Mutating a minibinder against Streptomyces RidA

The target was the enamine deaminase RidA (YjgF/YER057c/UK114 family) from Streptomyces.

Target sequence: MSSSDSGVRRISSGGPYEDVIGYSRAVALPNGLVLVSGCTAADAGGPYDQTVKAFEAAFKALAEAGMGPEHVVRTRMYLTHARDVDEVGRAHKTLFDAVRPASSMIIVNGFVDPGMVVEVEVEAFKEVEG

Starting binder sequence: EDIQVWIMENKDGKPVIFVYVRDRDLFSHFVGRPAVLRDKDGNEYRLPAEFLSDKKPSKEEVIEAVRKALEKQ

Predicted structure:
């Protein structure tokens, strides 16, 4: 964990790839913005379940930053197949209908693991006392 | 704190409940009137009858229900 003297907090999930490729699960900025690295859940089954589990991993990172799902302001969903749009969208609605973040859904060529059909990114904001 | 709970309402007026159990590295959600929690191993835990009524649960009620469900394992 980085020193808090800069005001930037780096949150680890303990995953092995964080040390291999040099990233954090999430980065919390002193202005109240939290950026969560892409999350996947290749072993969760179909597109709906992978989307739910991937966002739940992002929510764990937010909880470690002192935030919750209500603070999510931006989501991005990257899909390998256009046919999965409705299932991924349904999962997003289930999780975020109460919050309604800015959102994007984008079709990509693929992921490093062929079992992955969706990857998600989350940005969250909680106002800091000024 | 080993269990965190967030309760929100969707546009249909149904509760959306998120649960994080830090000691177990578990994050779950459910919508509406949840009757059963299911962990990663497929174990089912029946929630208290209060979750089956028109009354919305409090965070404390959800925390207690989750704690009981996890203690059976």
């Amino acid at each position: 964990m980085s020193s808090s003297d800069s005001g930037v907090r780096r949150i680890s999930s303990g995953g092995p790839y964080e040390d291999v490729i040099g990233y954090s699960r999430a980065v919390a900025l002193p202005n109240g913005l939290v950026l969560v690295s892409g999350c996947t859940a290749a072993d969760a089954g179909g597109p709906y379940d992978q989307t739910v589990k991937a966002f739940e991993a992002a929510f764990k990172a937010l909880a470690e930053a002192g935030m919750g799902p209500e603070h999510v302001v931006r989501t991005r969903m990257y899909l390998t197949h256009a046919r999965d749009v409705d299932e991924v969208g349904r999962a997003h609605k289930t999780l975020f209908d109460a919050v309604r973040p800015a959102s994007s859904m984008i079709i990509v060529n693929g992921f490093v693991d062929p079992g992955m059909v969706v990857e998600v990114e989350v940005e969250a904001f909680k106002e800091v006392e000024g | 704190e080993d269990i965190q709970v967030w309760i929100m309402e969707n546009k249909d007026g149904k509760p959306v409940i998120f649960v994080y159990v830090r000691d177990r590295d578990l994050f779950s959600h459910f919508v509406g009137r949840p009757a059963v929690l299911r962990d990663k191993d497929g174990n089912e835990y029946r929630l208290p009858a209060e979750f089956l009524s028109d009354k919305k649960p409090s965070k404390e009620e959800v925390i207690e229900a989750v704690r009981k469900a996890l203690e059976k394992q």

All structures and effects on binding described here were computed, and none was measured.

The first mutant, Tyr20Lys/Asp25Ala, ranked far lower than the starting design. On the binder's second strand, Tyr20 had packed against target Lys60 and Ala63 and hydrogen-bonded to Glu64, while Asp25, on the third strand, had formed a salt bridge with target Lys60. The mutant could not be placed reliably on the target. Removing a negative charge and adding a positive one beside a target lysine may have contributed, as may the loss of the ring.

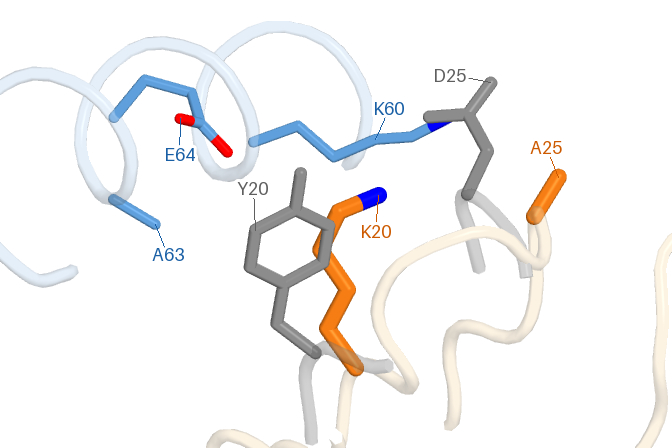
Tyr20Lys/Asp25Ala laid onto the earlier design's pose, with old side chains in gray, new ones in orange and target Lys60, Ala63 and Glu64 in blue. Here and below, any dashes link polar atoms that lie close in one sampled model; the description keeps to bonds found in a majority of the models.

Met8Asn/Phe18His greatly reduced predicted binding. Met8, on the binder's first strand, had touched target Pro69, Glu70, Ala98 and Val99, and binder Phe18 had rested against target Phe59, Pro69 and Leu95. No dependable pose emerged, perhaps because polar side chains were poor partners for this largely hydrophobic surface.

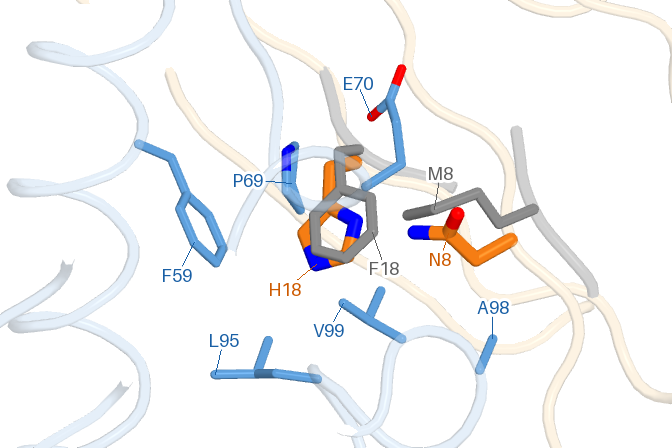
Met8Asn/Phe18His with target Phe59, Pro69, Glu70, Leu95, Ala98 and Val99.

Trp6Glu/Ser28Tyr also ranked far lower. Binder Trp6 had lain across target Ala63, Gly68 and Pro69, whereas Ser28 had only grazed target Glu56. The mutant's placement was uncertain, but losing tryptophan was the likelier cause, since glutamate has no broad, flat face to cover such small nonpolar residues.

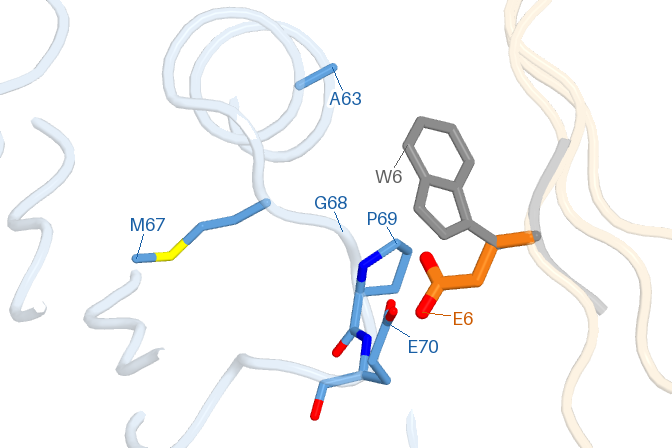
Trp6Glu laid onto the earlier design's pose, near target Ala63, Met67, Gly68, Pro69 and Glu70.

With Asp25Ser/His29Leu, predicted binding was sharply reduced. Binder His29 had packed on target Val52 and Leu95 and hydrogen-bonded to Glu56 through both side chain and backbone. A leucine side chain cannot hydrogen-bond, and serine lacks the charge that paired with target Lys60. Either loss might explain why no convincing complex was found.

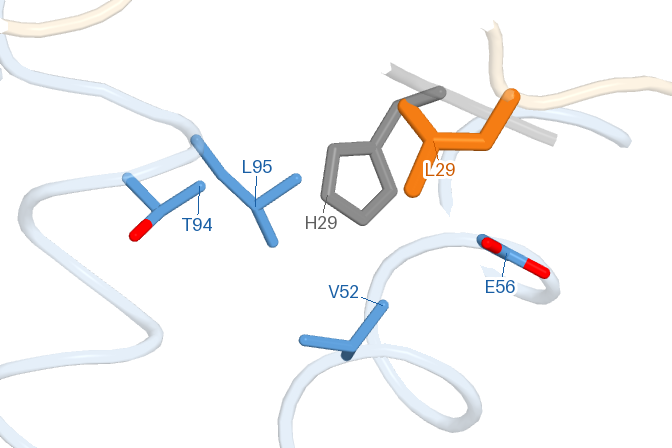
His29Leu with target Val52, Glu56, Thr94 and Leu95.

Glu9Leu/Phe27Met ranked far below the running best, still the starting design. Binder Glu9 had scarcely reached target Ala98, but Phe27 had packed against Glu56, Phe59 and Lys60 on a target helix. The pose became unreliable, suggesting that a flexible hydrophobic chain might not substitute for the rigid ring.

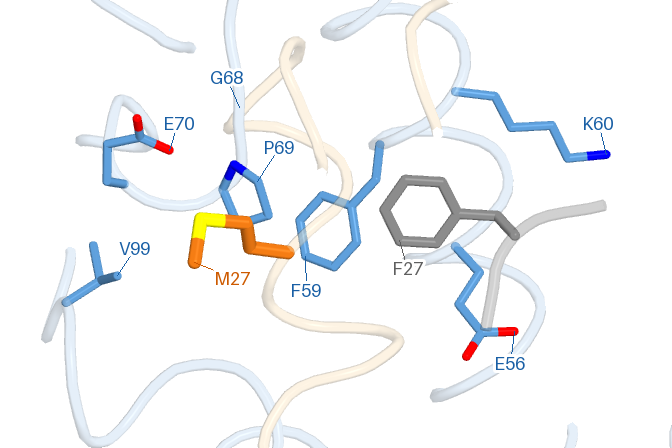
Phe27Met laid onto the earlier design's pose, with target Glu56, Phe59, Lys60 and Pro69 among the residues drawn.

Tyr20Phe/Phe27Tyr reduced predicted binding by a wide margin. Both binder rings survived, but position 20 lost the hydroxyl that could bond to target Glu64, and position 27 gained one near target Phe59. With no trustworthy pose, the cost of the missing hydroxyl could not be separated from that of the added one.

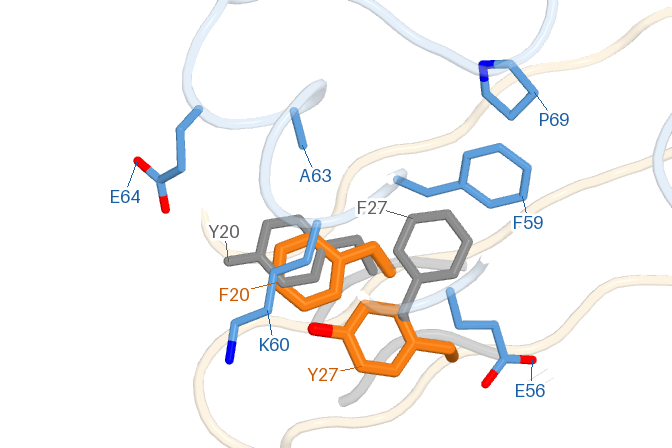
Tyr20Phe/Phe27Tyr with target Glu56, Phe59, Lys60, Ala63, Glu64 and Pro69.

The mutant Phe18Leu/Arg22Lys ranked much lower. Arg22, in a binder loop, had formed a salt bridge with target Glu64. Lysine kept the charge but has less reach and fewer hydrogen-bond donors, while leucine offered target Phe59, Pro69 and Leu95 less surface than phenylalanine. These were possible explanations only, as the complex was poorly defined.

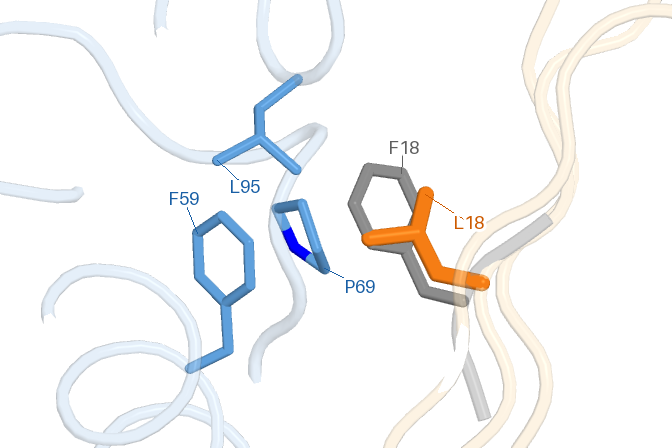
Phe18Leu with target Phe59, Pro69 and Leu95.

Predicted binding was heavily reduced for Glu9Gln/Phe27Leu. The model gave no credible arrangement of the two proteins. Because binder Glu9 had made so little contact, the result pointed again to position 27, where hydrophobicity alone seemed insufficient against the target helix.

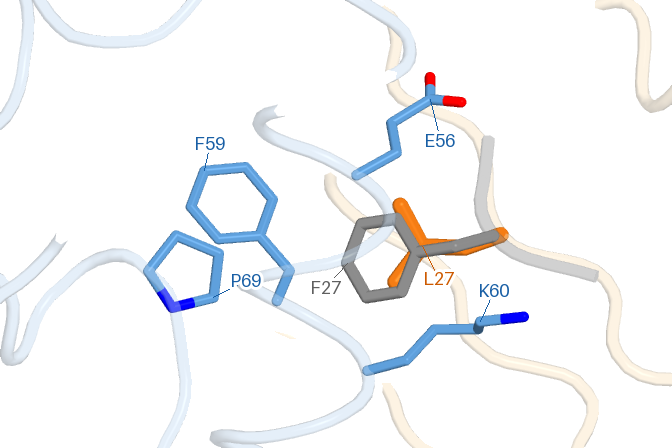
Phe27Leu with target Glu56, Phe59, Lys60 and Pro69.

Asp25Gln/Phe27His ranked far lower too. Both original binder residues had engaged target Lys60, one by charge and the other by packing. Glutamine is neutral, and histidine is smaller and more polar than phenylalanine, so both interactions may have weakened, although the pose was too uncertain to show it.

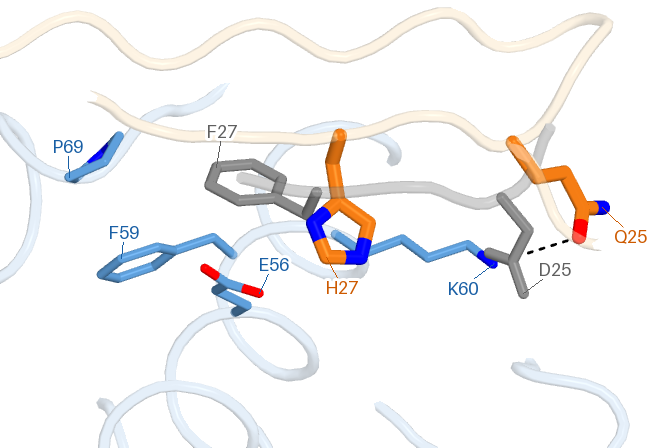
Asp25Gln/Phe27His with target Glu56, Phe59, Lys60 and Pro69.

Met8Lys/Glu9Trp reduced predicted binding, though less severely. Binder Lys8 packed on target Glu70 and formed a salt bridge with it, but lost methionine's contacts with Pro69, Ala98 and Val99. Binder Trp9 stayed at the fringe of target Ala98. The new charge pair apparently did not repay the lost nonpolar packing.

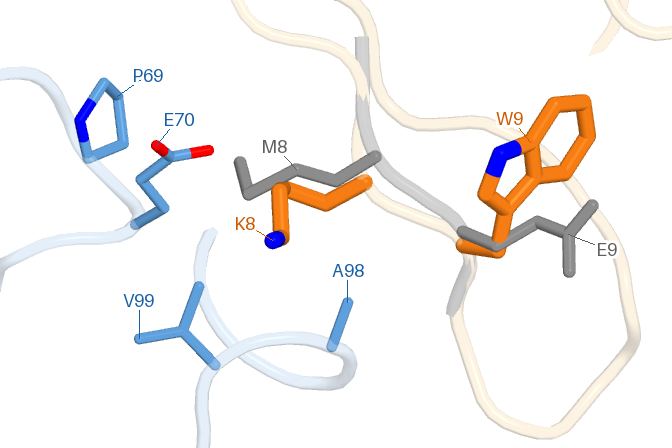
Met8Lys/Glu9Trp with target Pro69, Glu70, Ala98 and Val99.

Tyr20Ile/Asp25Tyr ranked well below the running best, another large drop. Isoleucine could not reproduce the hydrogen bond from binder Tyr20 to target Glu64, and tyrosine at 25 could not keep the salt bridge to target Lys60. The mutant found no reliable pose, leaving the share of each mutation unresolved.

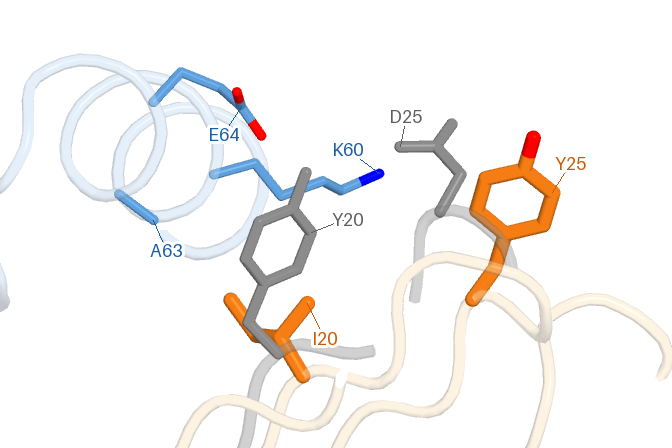
Tyr20Ile/Asp25Tyr laid onto the earlier design's pose, beside target Lys60, Ala63 and Glu64.

Met8Leu/Leu26Met improved predicted binding and became the running best. Binder Leu8 packed on target Glu70 and Ala98, without methionine's contacts to Pro69 and Val99, and position 26 made no lasting target contact before or after. The contacts therefore did not explain the gain. Leucine is less flexible than methionine and may have been easier to hold in place, but an indirect effect of Met26 was also possible. Both mutations were carried forward.

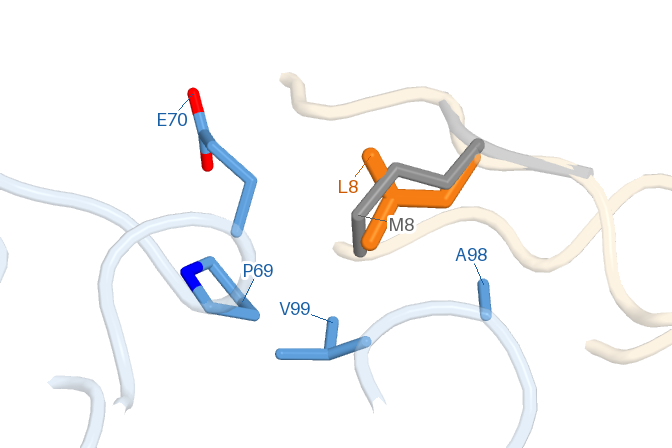
Met8Leu with target Pro69, Glu70, Ala98 and Val99.

On this new background, Arg22Met/Phe27Glu ranked far lower. Methionine removed the binder's charged partner for target Glu64, and glutamate put a negative charge where a ring had met target Glu56 and Phe59. Repulsion and lost packing were both plausible, but no well-defined complex was available to confirm them.

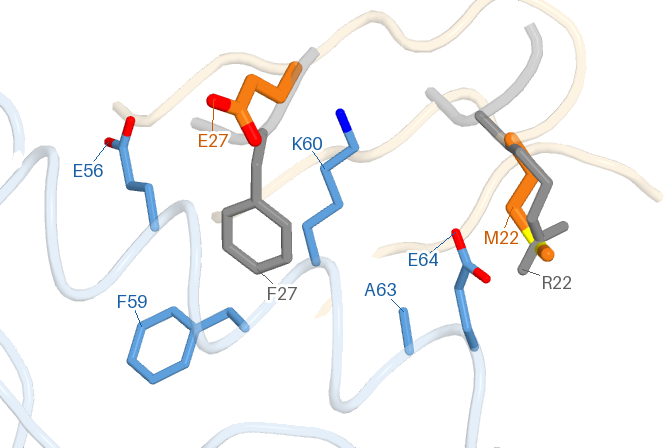
Arg22Met/Phe27Glu with target Glu56, Phe59, Lys60, Ala63 and Glu64.

Leu8Val/Phe18Tyr strongly reduced predicted binding. Binder Val8 still touched target Glu70 and Ala98. Tyr18 stayed on target Phe59 and Pro69 and exchanged packing on Leu95 for a hydrogen bond to its backbone. Elsewhere, binder Trp6 gained contact with target Met67, but binder Asn10 lost its packing on target Asp97, and Lys11 lost its backbone hydrogen bond to Asp97 and its packing on Arg100. A loosened hold on that target loop may have caused the drop.

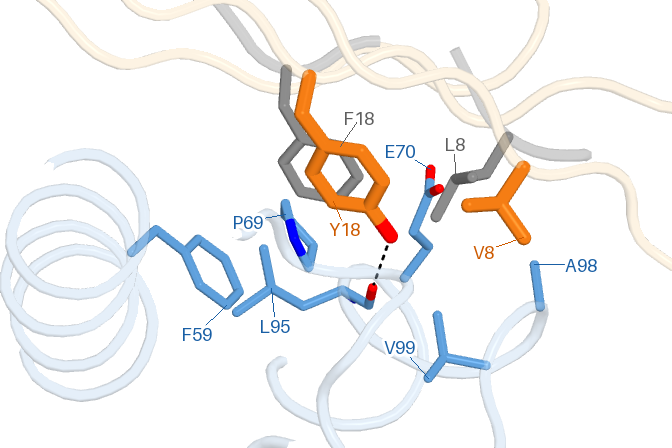
Leu8Val/Phe18Tyr with target Phe59, Pro69, Glu70, Leu95, Ala98 and Val99.

Phe18Tyr/Asp25Tyr left predicted binding essentially unchanged and was not kept. Binder Tyr18 made the same contacts as in the previous mutant. Tyr25 replaced the salt bridge to target Lys60 with packing and a backbone hydrogen bond, and binder Asn10 gained contact with target Ala98. Both tyrosines were thus tolerated, at least together. This suggested that the shorter Val8 had driven the previous loss, and that Ile20 had been the greater problem in Tyr20Ile/Asp25Tyr.

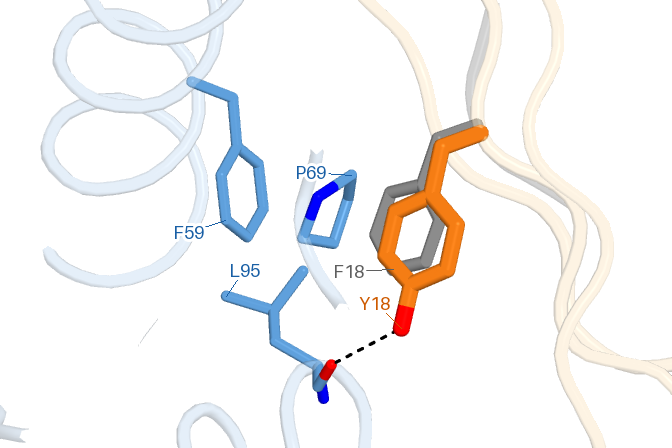
Phe18Tyr with target Phe59, Pro69 and Leu95.

Trp6Lys/Arg22Ile ranked far below the running best. It stripped the binder of both the ring over target Ala63, Gly68 and Pro69 and the salt bridge to Glu64, and its position on the target became uncertain. Neither charge had now served in place of Trp6, though each had come with a second mutation.

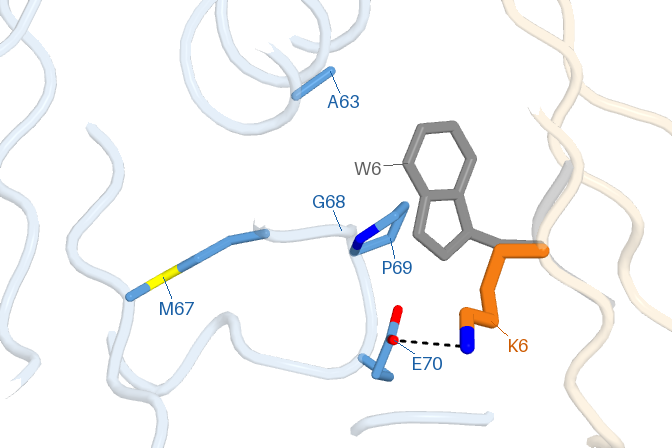
Trp6Lys with target Ala63, Met67, Gly68, Pro69 and Glu70.

For Glu9Lys/Asp12Glu, predicted binding was about unchanged, and the running best stood. Binder positions 9 and 12 only brushed target Ala98 and Asp97, respectively, with either set of side chains. Tolerance of a charge reversal at 9 supported the idea that the earlier losses involving this position had come mainly from the accompanying mutations.

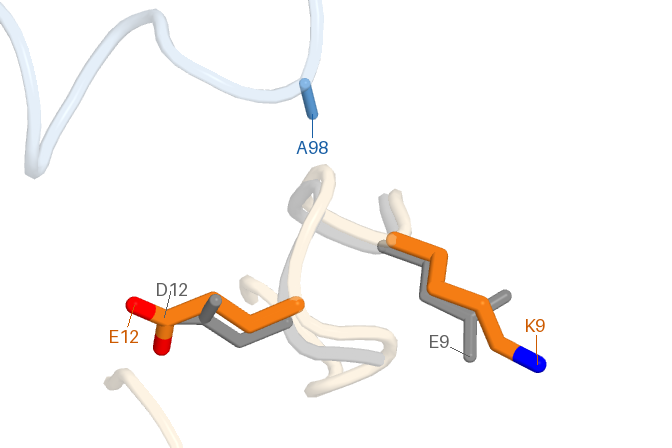
Glu9Lys/Asp12Glu with target Ala98.

Phe18Met/Asp25Ala ranked much lower. Binder Met18 still reached target Phe59, Pro69 and Leu95. Ala25 made a backbone hydrogen bond to target Lys60 in place of the salt bridge, and binder His29 lost its backbone hydrogen bond to target Glu56. Methionine may have fitted the same neighbors less snugly than a ring, and alanine, unlike tyrosine, offered little packing to offset the missing charge.

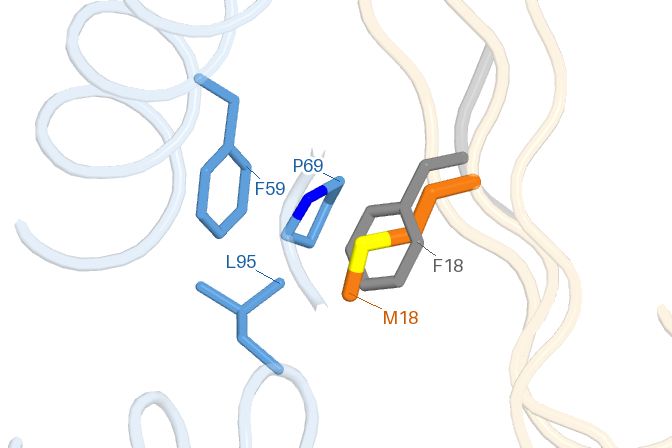
Phe18Met with target Phe59, Pro69 and Leu95.

Pro15Ile/Val16Ile improved predicted binding and became the running best. On the binder's second strand, Val16 had hardly reached target Thr94, whereas the larger Ile16 packed on both Thr94 and Leu95. Position 15 had no stable target contact in either form, though isoleucine generally suits a strand better than proline. Binder Asn10 gained a hydrogen bond to target Asp97 and packing on Ala98, and binder Asp25 added packing on target Lys60. Binder Lys11 lost its backbone hydrogen bond to target Asp97 and its packing on Arg100. Extended hydrophobic contact was a likely reason for the gain, but the two mutations were not tested apart.

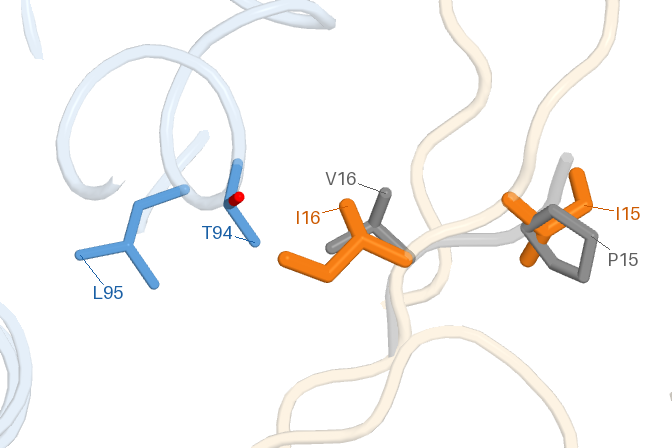
Pro15Ile/Val16Ile with target Thr94 and Leu95.

The best design overall carried Met8Leu/Pro15Ile/Val16Ile/Leu26Met. It ranked far higher than the starting design, and its interface was predicted with confidence.

Final binder sequence: EDIQVWILENKDGKIIIFVYVRDRDMFSHFVGRPAVLRDKDGNEYRLPAEFLSDKKPSKEEVIEAVRKALEKQ

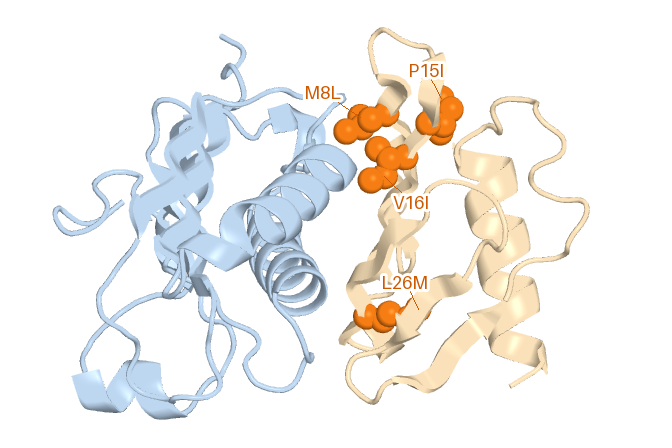
The final complex, with the target in pale blue, the binder in pale orange and side chains that differ from the start as orange spheres.

For this target, the predictions favored a binder sheet that presented aromatic side chains: Trp6 over target Ala63, Gly68 and Pro69, Phe18 against Phe59, Pro69 and Leu95, and Phe27 against Glu56, Phe59 and Lys60. Tyrosine could be tolerated at 18, but every mutant that replaced Phe27 ranked far lower, even with another ring. Beside these, the predictions favored aliphatic side chains with enough reach: Leu8, which in the final design met target Pro69, Glu70 and Ala98, and Ile16 on Thr94 and Leu95.

The favored polar contacts were binder Tyr20 and Arg22 with target Glu64, His29 with Glu56, Asn10 with Asp97, and Asp25 with Lys60, where tyrosine was a possible alternative. Binder positions 9 and 12 appeared permissive, and Lys11 ended near the like charge of target Arg100, an untested place for further change. Since mutations always came in pairs, these preferences remained inferences. The predictions argued against replacing the rings with smaller or charged side chains, shortening position 8 or making it polar, and giving up the hydrogen-bonding groups at 20, 22 and 29.